Engineer: The target is Csm2, a CRISPR system Cms protein from Candidatus Bipolaricaulota. The site is mostly loop, rich in glycine and glutamine, with acidic and basic side chains close together. How does an antibody Fv grip something so polar?

The target sequence: MQRYGQRGQRQTPSLVSDQEIEQIIAGDANKLVEVAERLGQDFAKDGQGVKKLSTSQIRNVFGEVKRLQMKGQFDQQAARELILLKPKLAYQAGRHDETKVPQLAEVLSNAIDRVGSDQRRFEHFVDFFEAILAYHRKHGGK

The starting design, with each chain numbered sequentially: VH: EVQLVESGGGLVQPGGSLRLSCAASGFTFLYPFQHWVRQSPGKGLEWVARINLVYGITRYADSVKGRFTISADTSKNTAYLQMNSLRAEDTAIYYCSRDGLETAGGLYYWGQGTLVTVSS VL: DIQMTQSPILLSASVGDRVTITCRASQDIESSLAWYQQRTNGSPRLLIYSANKLQSGVPSRFSGSRSGTDFTLTISSLQPEDEADYYCQQFYSGVRTFGAGTKVEIK

In silico complex, binder last:
Amino acid sequence: MQRYGQRGQRQTPSLVSDQEIEQIIAGDANKLVEVAERLGQDFAKDGQGVKKLSTSQIRNVFGEVKRLQMKGQFDQQAARELILLKPKLAYQAGRHDETKVPQLAEVLSNAIDRVGSDQRRFEHFVDFFEAILAYHRKHGGK
Amino acid sequence: EVQLVESGGGLVQPGGSLRLSCAASGFTFLYPFQHWVRQSPGKGLEWVARINLVYGITRYADSVKGRFTISADTSKNTAYLQMNSLRAEDTAIYYCSRDGLETAGGLYYWGQGTLVTVSS
Amino acid sequence: DIQMTQSPILLSASVGDRVTITCRASQDIESSLAWYQQRTNGSPRLLIYSANKLQSGVPSRFSGSRSGTDFTLTISSLQPEDEADYYCQQFYSGVRTFGAGTKVEIK
């Protein structure tokens, strides 16, 4: 896949900074709620040349995250499976690039990078993903 | 001021190839999609292809899949349409177009068009 | 592919008339529909996006509406400069499709 616009011209304003994502994954619950509402509200609306997010477009990825959570222990195999969700996020972004799915995929992929093998960080990632979807629905998203 | 300018049209024989260019200027953010739309008397407006300038993802109409390739060089603010295995039914005015940031799929920006004629 | 069935193909009307053009989508496309005007020798011009949202700079006599998969462009009082071809276009999927077009003539 050719890379166009990613260098120097991909700069639409980001809704969340790398520092905010690190704070969230490290366990800052206030930042988590603040950012999840900001993202959820934005993803419920058309804008930036793309259509709003539909949760059906990422349902399979969310289902995999919940499956990992239900295992009860975040071992090395679970950490590997979490990293392997990044290609699945990229696939959904490629299928739905007329929507806000790529923006969500970038945020989640960045957040996954910050989990490593740490079970607490994984729990914070799950909380973040769930909160985004909850606020998306609160602001009229489906 | 935002402008799109097509070039590279001309007369070509069936089975031949041609490359169209779409030069873009005046865009301050590179978020909108870049499209090619063609128009012939028998079909009216027909969408041909689109590239996502952020991610490089491409889409094509069934009538051109496997024969046409859309690409872009963002350092030159230029998109391209490589047209191979040309047929008489590919004869048309080819427009480049972009979505508006607030129009969510509405094609707000249009060039003047460039004529491609496929004839013996 | 999503087919857009546009009618009528040709519409002849007088200045001041109310004019309607219809597009039917072959499946549910939500509000992902745009309308374009193309005058003789001109490039297409976006009139309506998201089924019913008027593009900036387009006269208020133009409006769009949706009922299920049926979409309507209305010109409330036809003006001489409205003589043109009109196209609908879906943007619901990653591919786009236009209707066949409607020629509006002033009689």

Analyst: In general, polar groups that give up water need partners in return. All structures and outcomes here are computed rather than measured, so the effects on binding may be mistaken.

Engineer: With that design as the baseline, what does heavy-chain Leu53Thr/Glu102Gly/Gly105Met do?

Analyst: Predicted affinity is far lower, and the complex cannot be modelled with confidence. Leu53 only grazes target Tyr4, Gly105 grazes target Gly49, and Glu102 has no lasting partner, so the old contacts don't explain the loss.

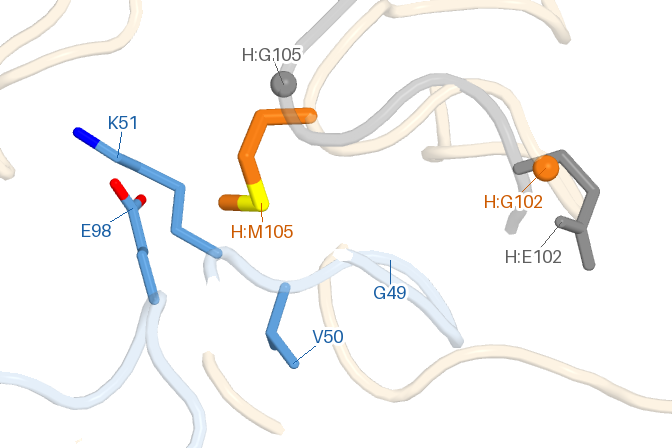
Heavy-chain Gly105Met and Glu102Gly near target Gly49, Val50, Lys51 and Glu98, with old side chains gray, new ones orange and target residues blue. In every panel, a dashed line is a polar contact in that particular model; a bond that most other predictions lack is treated as absent in the text.

Engineer: What about heavy-chain Arg59Asp with light-chain Ser32Thr/Ser50Asp?

Analyst: The modelled interface deteriorates sharply, leaving no reliable pose. In the baseline, Arg59 forms a salt bridge with target Asp97 and hydrogen bonds to the backbone of target Gly94 and Arg95. Aspartate would replace that attraction with repulsion. Both serines make only faint contact, so the charge reversal is the likeliest cause, though it isn't isolated.

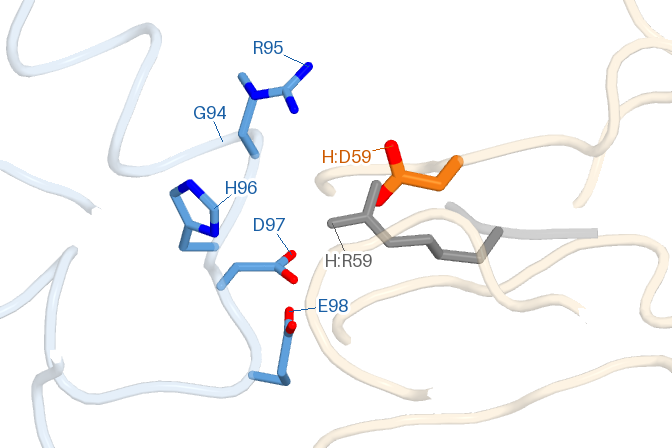
Heavy-chain Arg59Asp beside target Gly94, Arg95 and Asp97.

Engineer: And heavy-chain Leu53Met/Gly100Thr with light-chain Ser32Trp?

Analyst: Predicted affinity falls a long way, again without a trustworthy pose. The original residues merely brush target Tyr4, Gly49 and Lys51, respectively. Added bulk or altered loop shape might be responsible, but the contacts don't say.

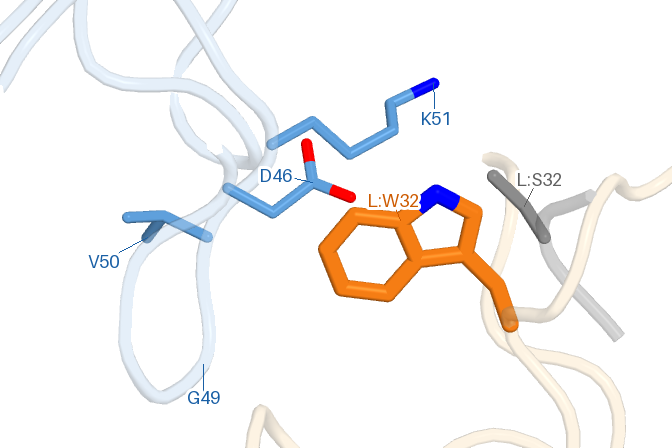
Light-chain Ser32Trp near target Asp46 and Lys51.

Engineer: How does heavy-chain Asn52Asp/Leu101Phe fare?

Analyst: Predicted affinity is much lower, and no dependable pose emerges. Asn52 hydrogen bonds to target Asp97, so aspartate would put two negative charges together. Leu101 lies against target Gln48 and makes backbone hydrogen bonds with it and Gly49, which a bulky ring might disturb.

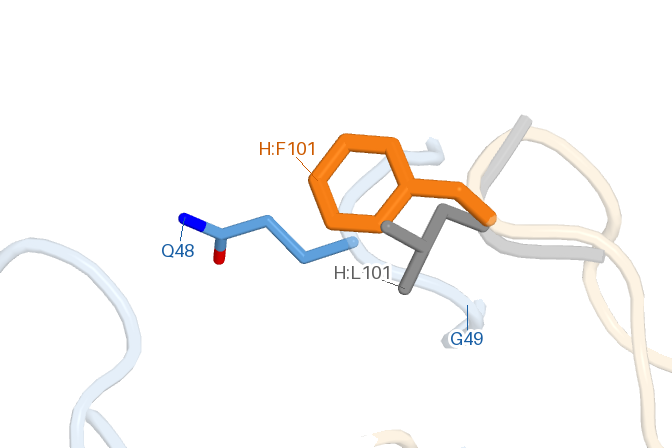
Heavy-chain Leu101Phe by target Gln48 and Gly49, with the variant laid onto the baseline pose.

Engineer: Take heavy-chain Ile57Gly with light-chain Ser32Thr/Tyr92Ile.

Analyst: The modelled interface deteriorates. Ile57 rests against target Met1, Gly94 and Asp97, whereas glycine hardly reaches Asp97. On the light chain, Thr32 now packs against target Lys51 and Ile92 keeps its backbone hydrogen bond to that lysine, but Phe91 loses its own. Removing the isoleucine's packing plausibly contributes.

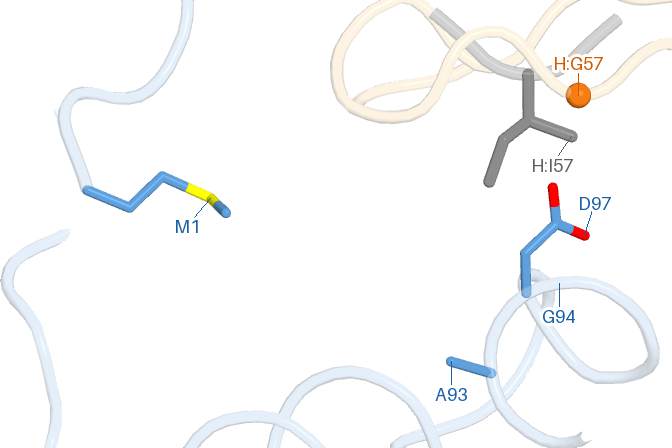
Heavy-chain Ile57Gly near target Met1, Gly94 and Asp97.

Engineer: What happens with heavy-chain Leu30Phe/Tyr55His and light-chain Ser93Arg?

Analyst: Predicted affinity is lower, and the pose shifts. Tyr55 packs against target Pro102 and Glu106 and hydrogen bonds to the glutamate, while the shorter histidine just skims Pro102. Phe30 gains contact with target Arg10, but heavy-chain Thr74 leaves target Tyr4. Arg93 stays as peripheral as the serine.

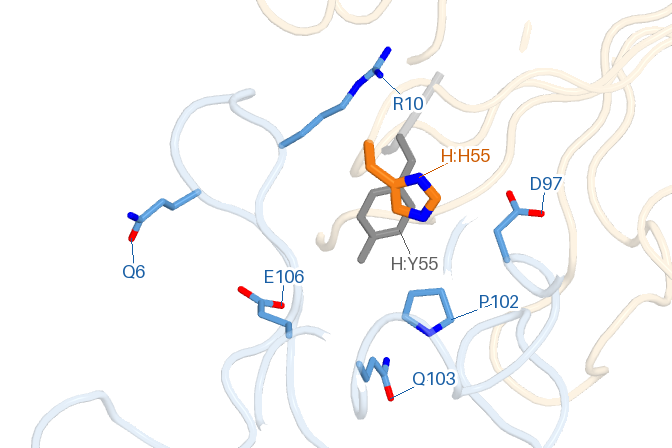
Heavy-chain Tyr55His near target Pro102 and Glu106.

Engineer: Consider heavy-chain Gly56Pro/Ile57Phe with light-chain Phe91His.

Analyst: The modelled interface deteriorates severely as the pose moves. Phe57 keeps target Gly94 and Asp97 and trades Met1 for Ala93. Pro56 loses glycine's faint contact with target Tyr4, and proline's restricted backbone may strain CDR-H2. His91 gives up both the packing and the backbone hydrogen bond to target Lys51.

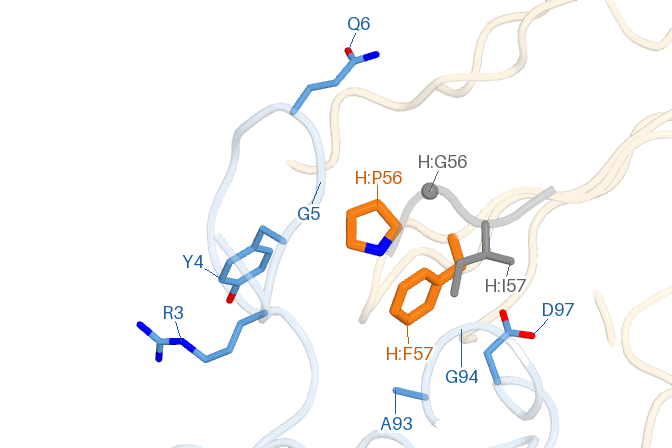
Heavy-chain Ile57Phe and Gly56Pro near target Tyr4, Ala93, Gly94 and Asp97.

Engineer: What comes of heavy-chain Leu30Arg/Asn52Leu?

Analyst: Predicted affinity drops, and the antibody adopts a different pose. Arg30, replacing a leucine with no steady contact, reaches target Ser14 and forms a salt bridge with Glu106. Leu52 cannot make asparagine's hydrogen bond to target Asp97 and sits against Pro102 instead. A new salt bridge need not mean a better interface. The starting design remains the baseline.

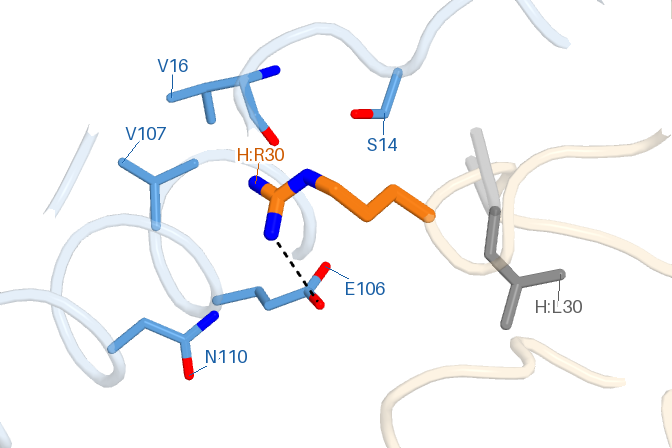
Heavy-chain Leu30Arg near target Ser14 and Glu106, with the old binder laid onto the new pose.

Engineer: And heavy-chain Tyr31Pro/Gly105Met with light-chain Ser32Tyr?

Analyst: The modelled interface improves, and this variant becomes the baseline. Two small residues with marginal contacts give way to side chains that reach the target. Met105 packs against target Lys51 and Glu98, while Tyr32 packs against Asp46 and Lys51 and hydrogen bonds to Asp46. Tyrosine probably suits this spot because its ring can cover lysine's hydrocarbon stem while its hydroxyl serves the acid.

Position 31 has no steady contact either way. Elsewhere, heavy-chain Leu30 gains a backbone hydrogen bond with target Arg10 and heavy-chain Arg50 a salt bridge with target Glu98, though light-chain Phe91 stops packing against Lys51. Gly105Met also appears in the first variant, so its companions evidently matter.

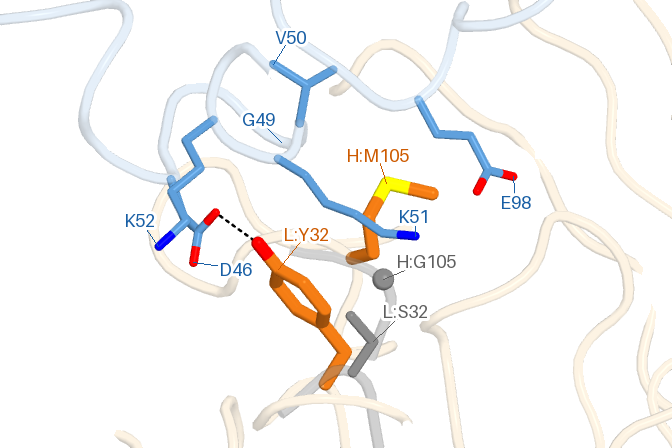
Light-chain Ser32Tyr and heavy-chain Gly105Met around target Asp46, Lys51 and Glu98.

Engineer: From there, what about heavy-chain Thr28Trp/Met105Glu with light-chain Tyr92Gln?

Analyst: Predicted affinity is lower, with a shifted pose. Glu105 gives up methionine's packing and brings a negative charge near target Asp46, a likely penalty. Trp28 leans more fully on target Arg10 and Gln92 still hydrogen bonds to target Lys51, but heavy-chain Leu30 loses its hold on target Gln9 and Arg10.

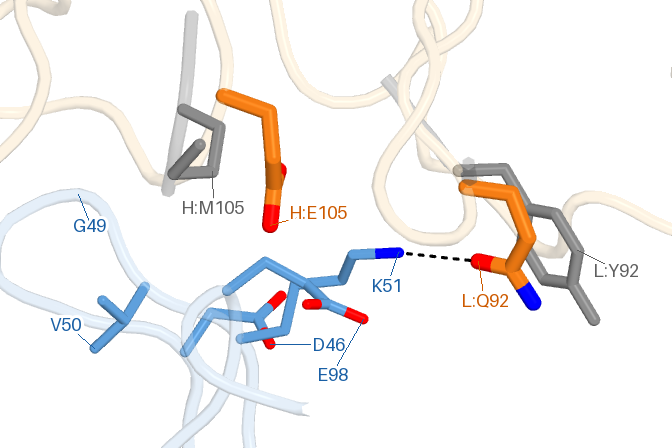
Heavy-chain Met105Glu and light-chain Tyr92Gln near target Asp46, Lys51 and Glu98.

Engineer: How about heavy-chain Phe33Met/Tyr55Leu with light-chain Phe91Arg?

Analyst: Predicted affinity is essentially unchanged, so the baseline stands. Met33 keeps target Asp97 and Glu98 but loses Val50. Leu55 keeps target Pro102 and exchanges Met1 for Asp97, while Arg91 loses the backbone hydrogen bond to target Lys51. Heavy-chain Met105 picks up target Asp46 and Val50, and heavy-chain Val54 lets go of target Arg3 and Tyr4. Gains and losses seem to cancel.

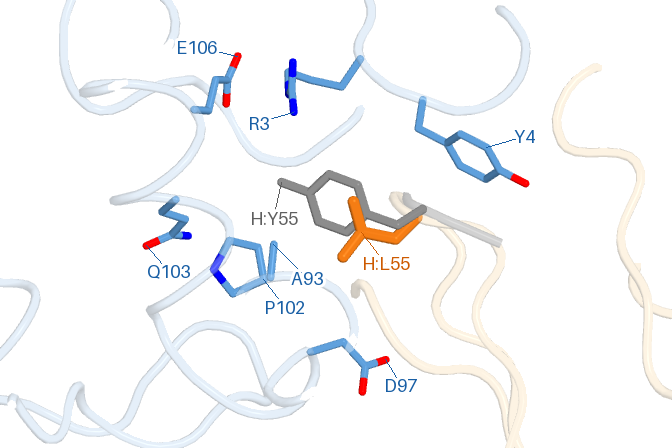
Heavy-chain Tyr55Leu near target Asp97 and Pro102.

Engineer: What does heavy-chain Leu30Asn/Thr103Asp do?

Analyst: Predicted affinity is higher, and both changes join the baseline. Asn30 retains leucine's packing against target Gln9 and backbone pairing with Arg10. It adds a side-chain hydrogen bond to the backbone of Arg10 and another from its own backbone to target Thr12. A small amide seems well suited to this exposed stretch of backbone.

Asp103 only brushes target Asp46, Gly47 and Gln48, where threonine had no steady contact, but its share can't be separated. The gain comes despite heavy-chain Arg50 losing its salt bridge with target Glu98.

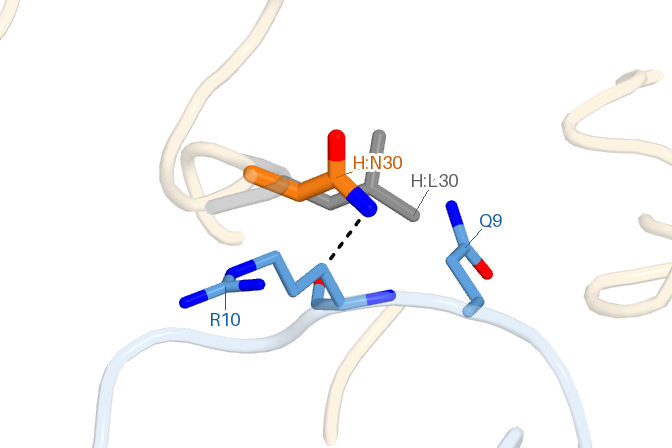
Heavy-chain Leu30Asn beside target Gln9 and Arg10.

Engineer: Take heavy-chain Pro31Tyr/Glu102Gly with light-chain Tyr32Glu.

Analyst: The modelled interface deteriorates. Glu32 forms a salt bridge with target Lys51, but it also sets a like charge beside target Asp46, where tyrosine offers a hydrogen bond. That is probably a poor trade. Positions 31 and 102 keep their contacts with target Gln48, while heavy-chain Asn30 loses its backbone pairing with target Arg10.

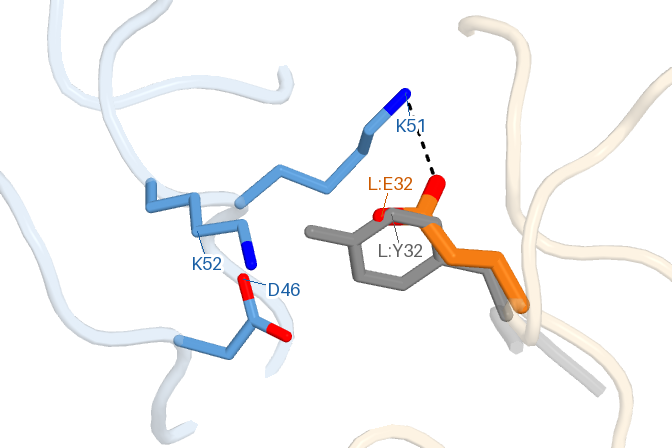
Light-chain Tyr32Glu near target Asp46 and Lys51.

Engineer: And heavy-chain Phe29Leu/Asn52Lys/Gly56Leu?

Analyst: Predicted affinity goes down. Leu29 still packs against target Pro13. Lys52 hydrogen bonds to the backbone of target Asp97 without forming a salt bridge, and Leu56 loses glycine's slight contact with target Tyr4. Heavy-chain Phe33, Ile51 and Val54 lose packing with target Val50, Tyr4 and Arg3, respectively, suggesting that larger side chains unsettle CDR-H2.

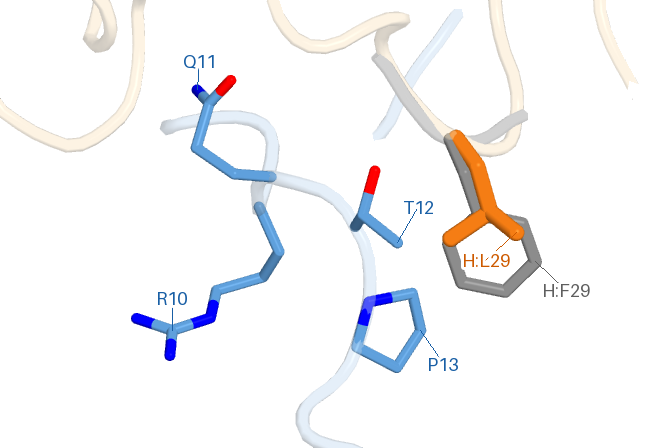
Heavy-chain Phe29Leu near target Pro13.

Engineer: What about heavy-chain Pro32Glu/Tyr55Asp/Asp103Phe?

Analyst: Predicted affinity is far lower, with no credible pose. In the baseline, Pro32 packs against target Gln48 and Val50, and Tyr55 spans target Met1, Arg3, Pro102 and Glu106. Acids would probably replace that packing poorly, especially where tyrosine hydrogen bonds to Glu106. Asp103 has only faint contacts to lose.

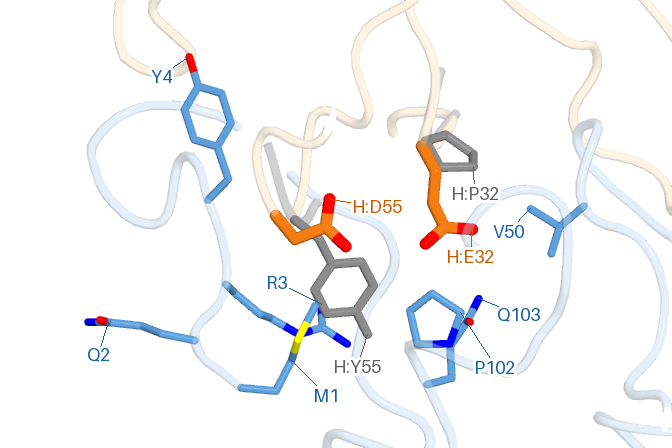
Heavy-chain Tyr55Asp and Pro32Glu near target Met1, Arg3, Val50 and Pro102, with the variant laid onto the baseline pose.

Engineer: Which design comes out best?

Analyst: The one carrying heavy-chain Leu30Asn/Tyr31Pro/Thr103Asp/Gly105Met and light-chain Ser32Tyr. Its predicted affinity is far higher than the starting design's, and its interface is modelled with confidence.

Its sequence: VH: EVQLVESGGGLVQPGGSLRLSCAASGFTFNPPFQHWVRQSPGKGLEWVARINLVYGITRYADSVKGRFTISADTSKNTAYLQMNSLRAEDTAIYYCSRDGLEDAMGLYYWGQGTLVTVSS VL: DIQMTQSPILLSASVGDRVTITCRASQDIESYLAWYQQRTNGSPRLLIYSANKLQSGVPSRFSGSRSGTDFTLTISSLQPEDEADYYCQQFYSGVRTFGAGTKVEIK

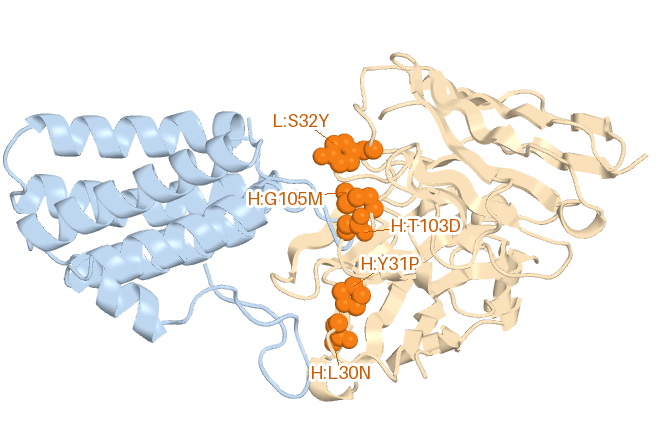
The final complex, with the target pale blue, the binder pale orange and side chains that differ from the start as orange spheres.

Engineer: So what does this target want from a binder?

Analyst: Around target Asp97, the predictions favor positive charge and hydrogen-bond donors, supplied by heavy-chain Arg50, Arg59 and Asn52, with Ile57 packing alongside. Heavy-chain position 55 suits a sizeable nonpolar surface against target Pro102: tyrosine also reaches Glu106, though leucine is tolerated in one combination.

The target loop from Asp46 to Lys51 favors long or aromatic uncharged side chains, here heavy-chain Met105 and light-chain Tyr32, with backbone hydrogen bonds from CDR-H3. The target's N-terminal stretch favors backbone pairing too, through heavy-chain Val54 and the small, polar Asn30.

The predictions argue against acids at heavy-chain 52, 55, 59 and 105 or light-chain 32, all near target carboxylates, and against replacing heavy-chain Leu53 or Gly56. Because every variant combines changes, these preferences remain inferences.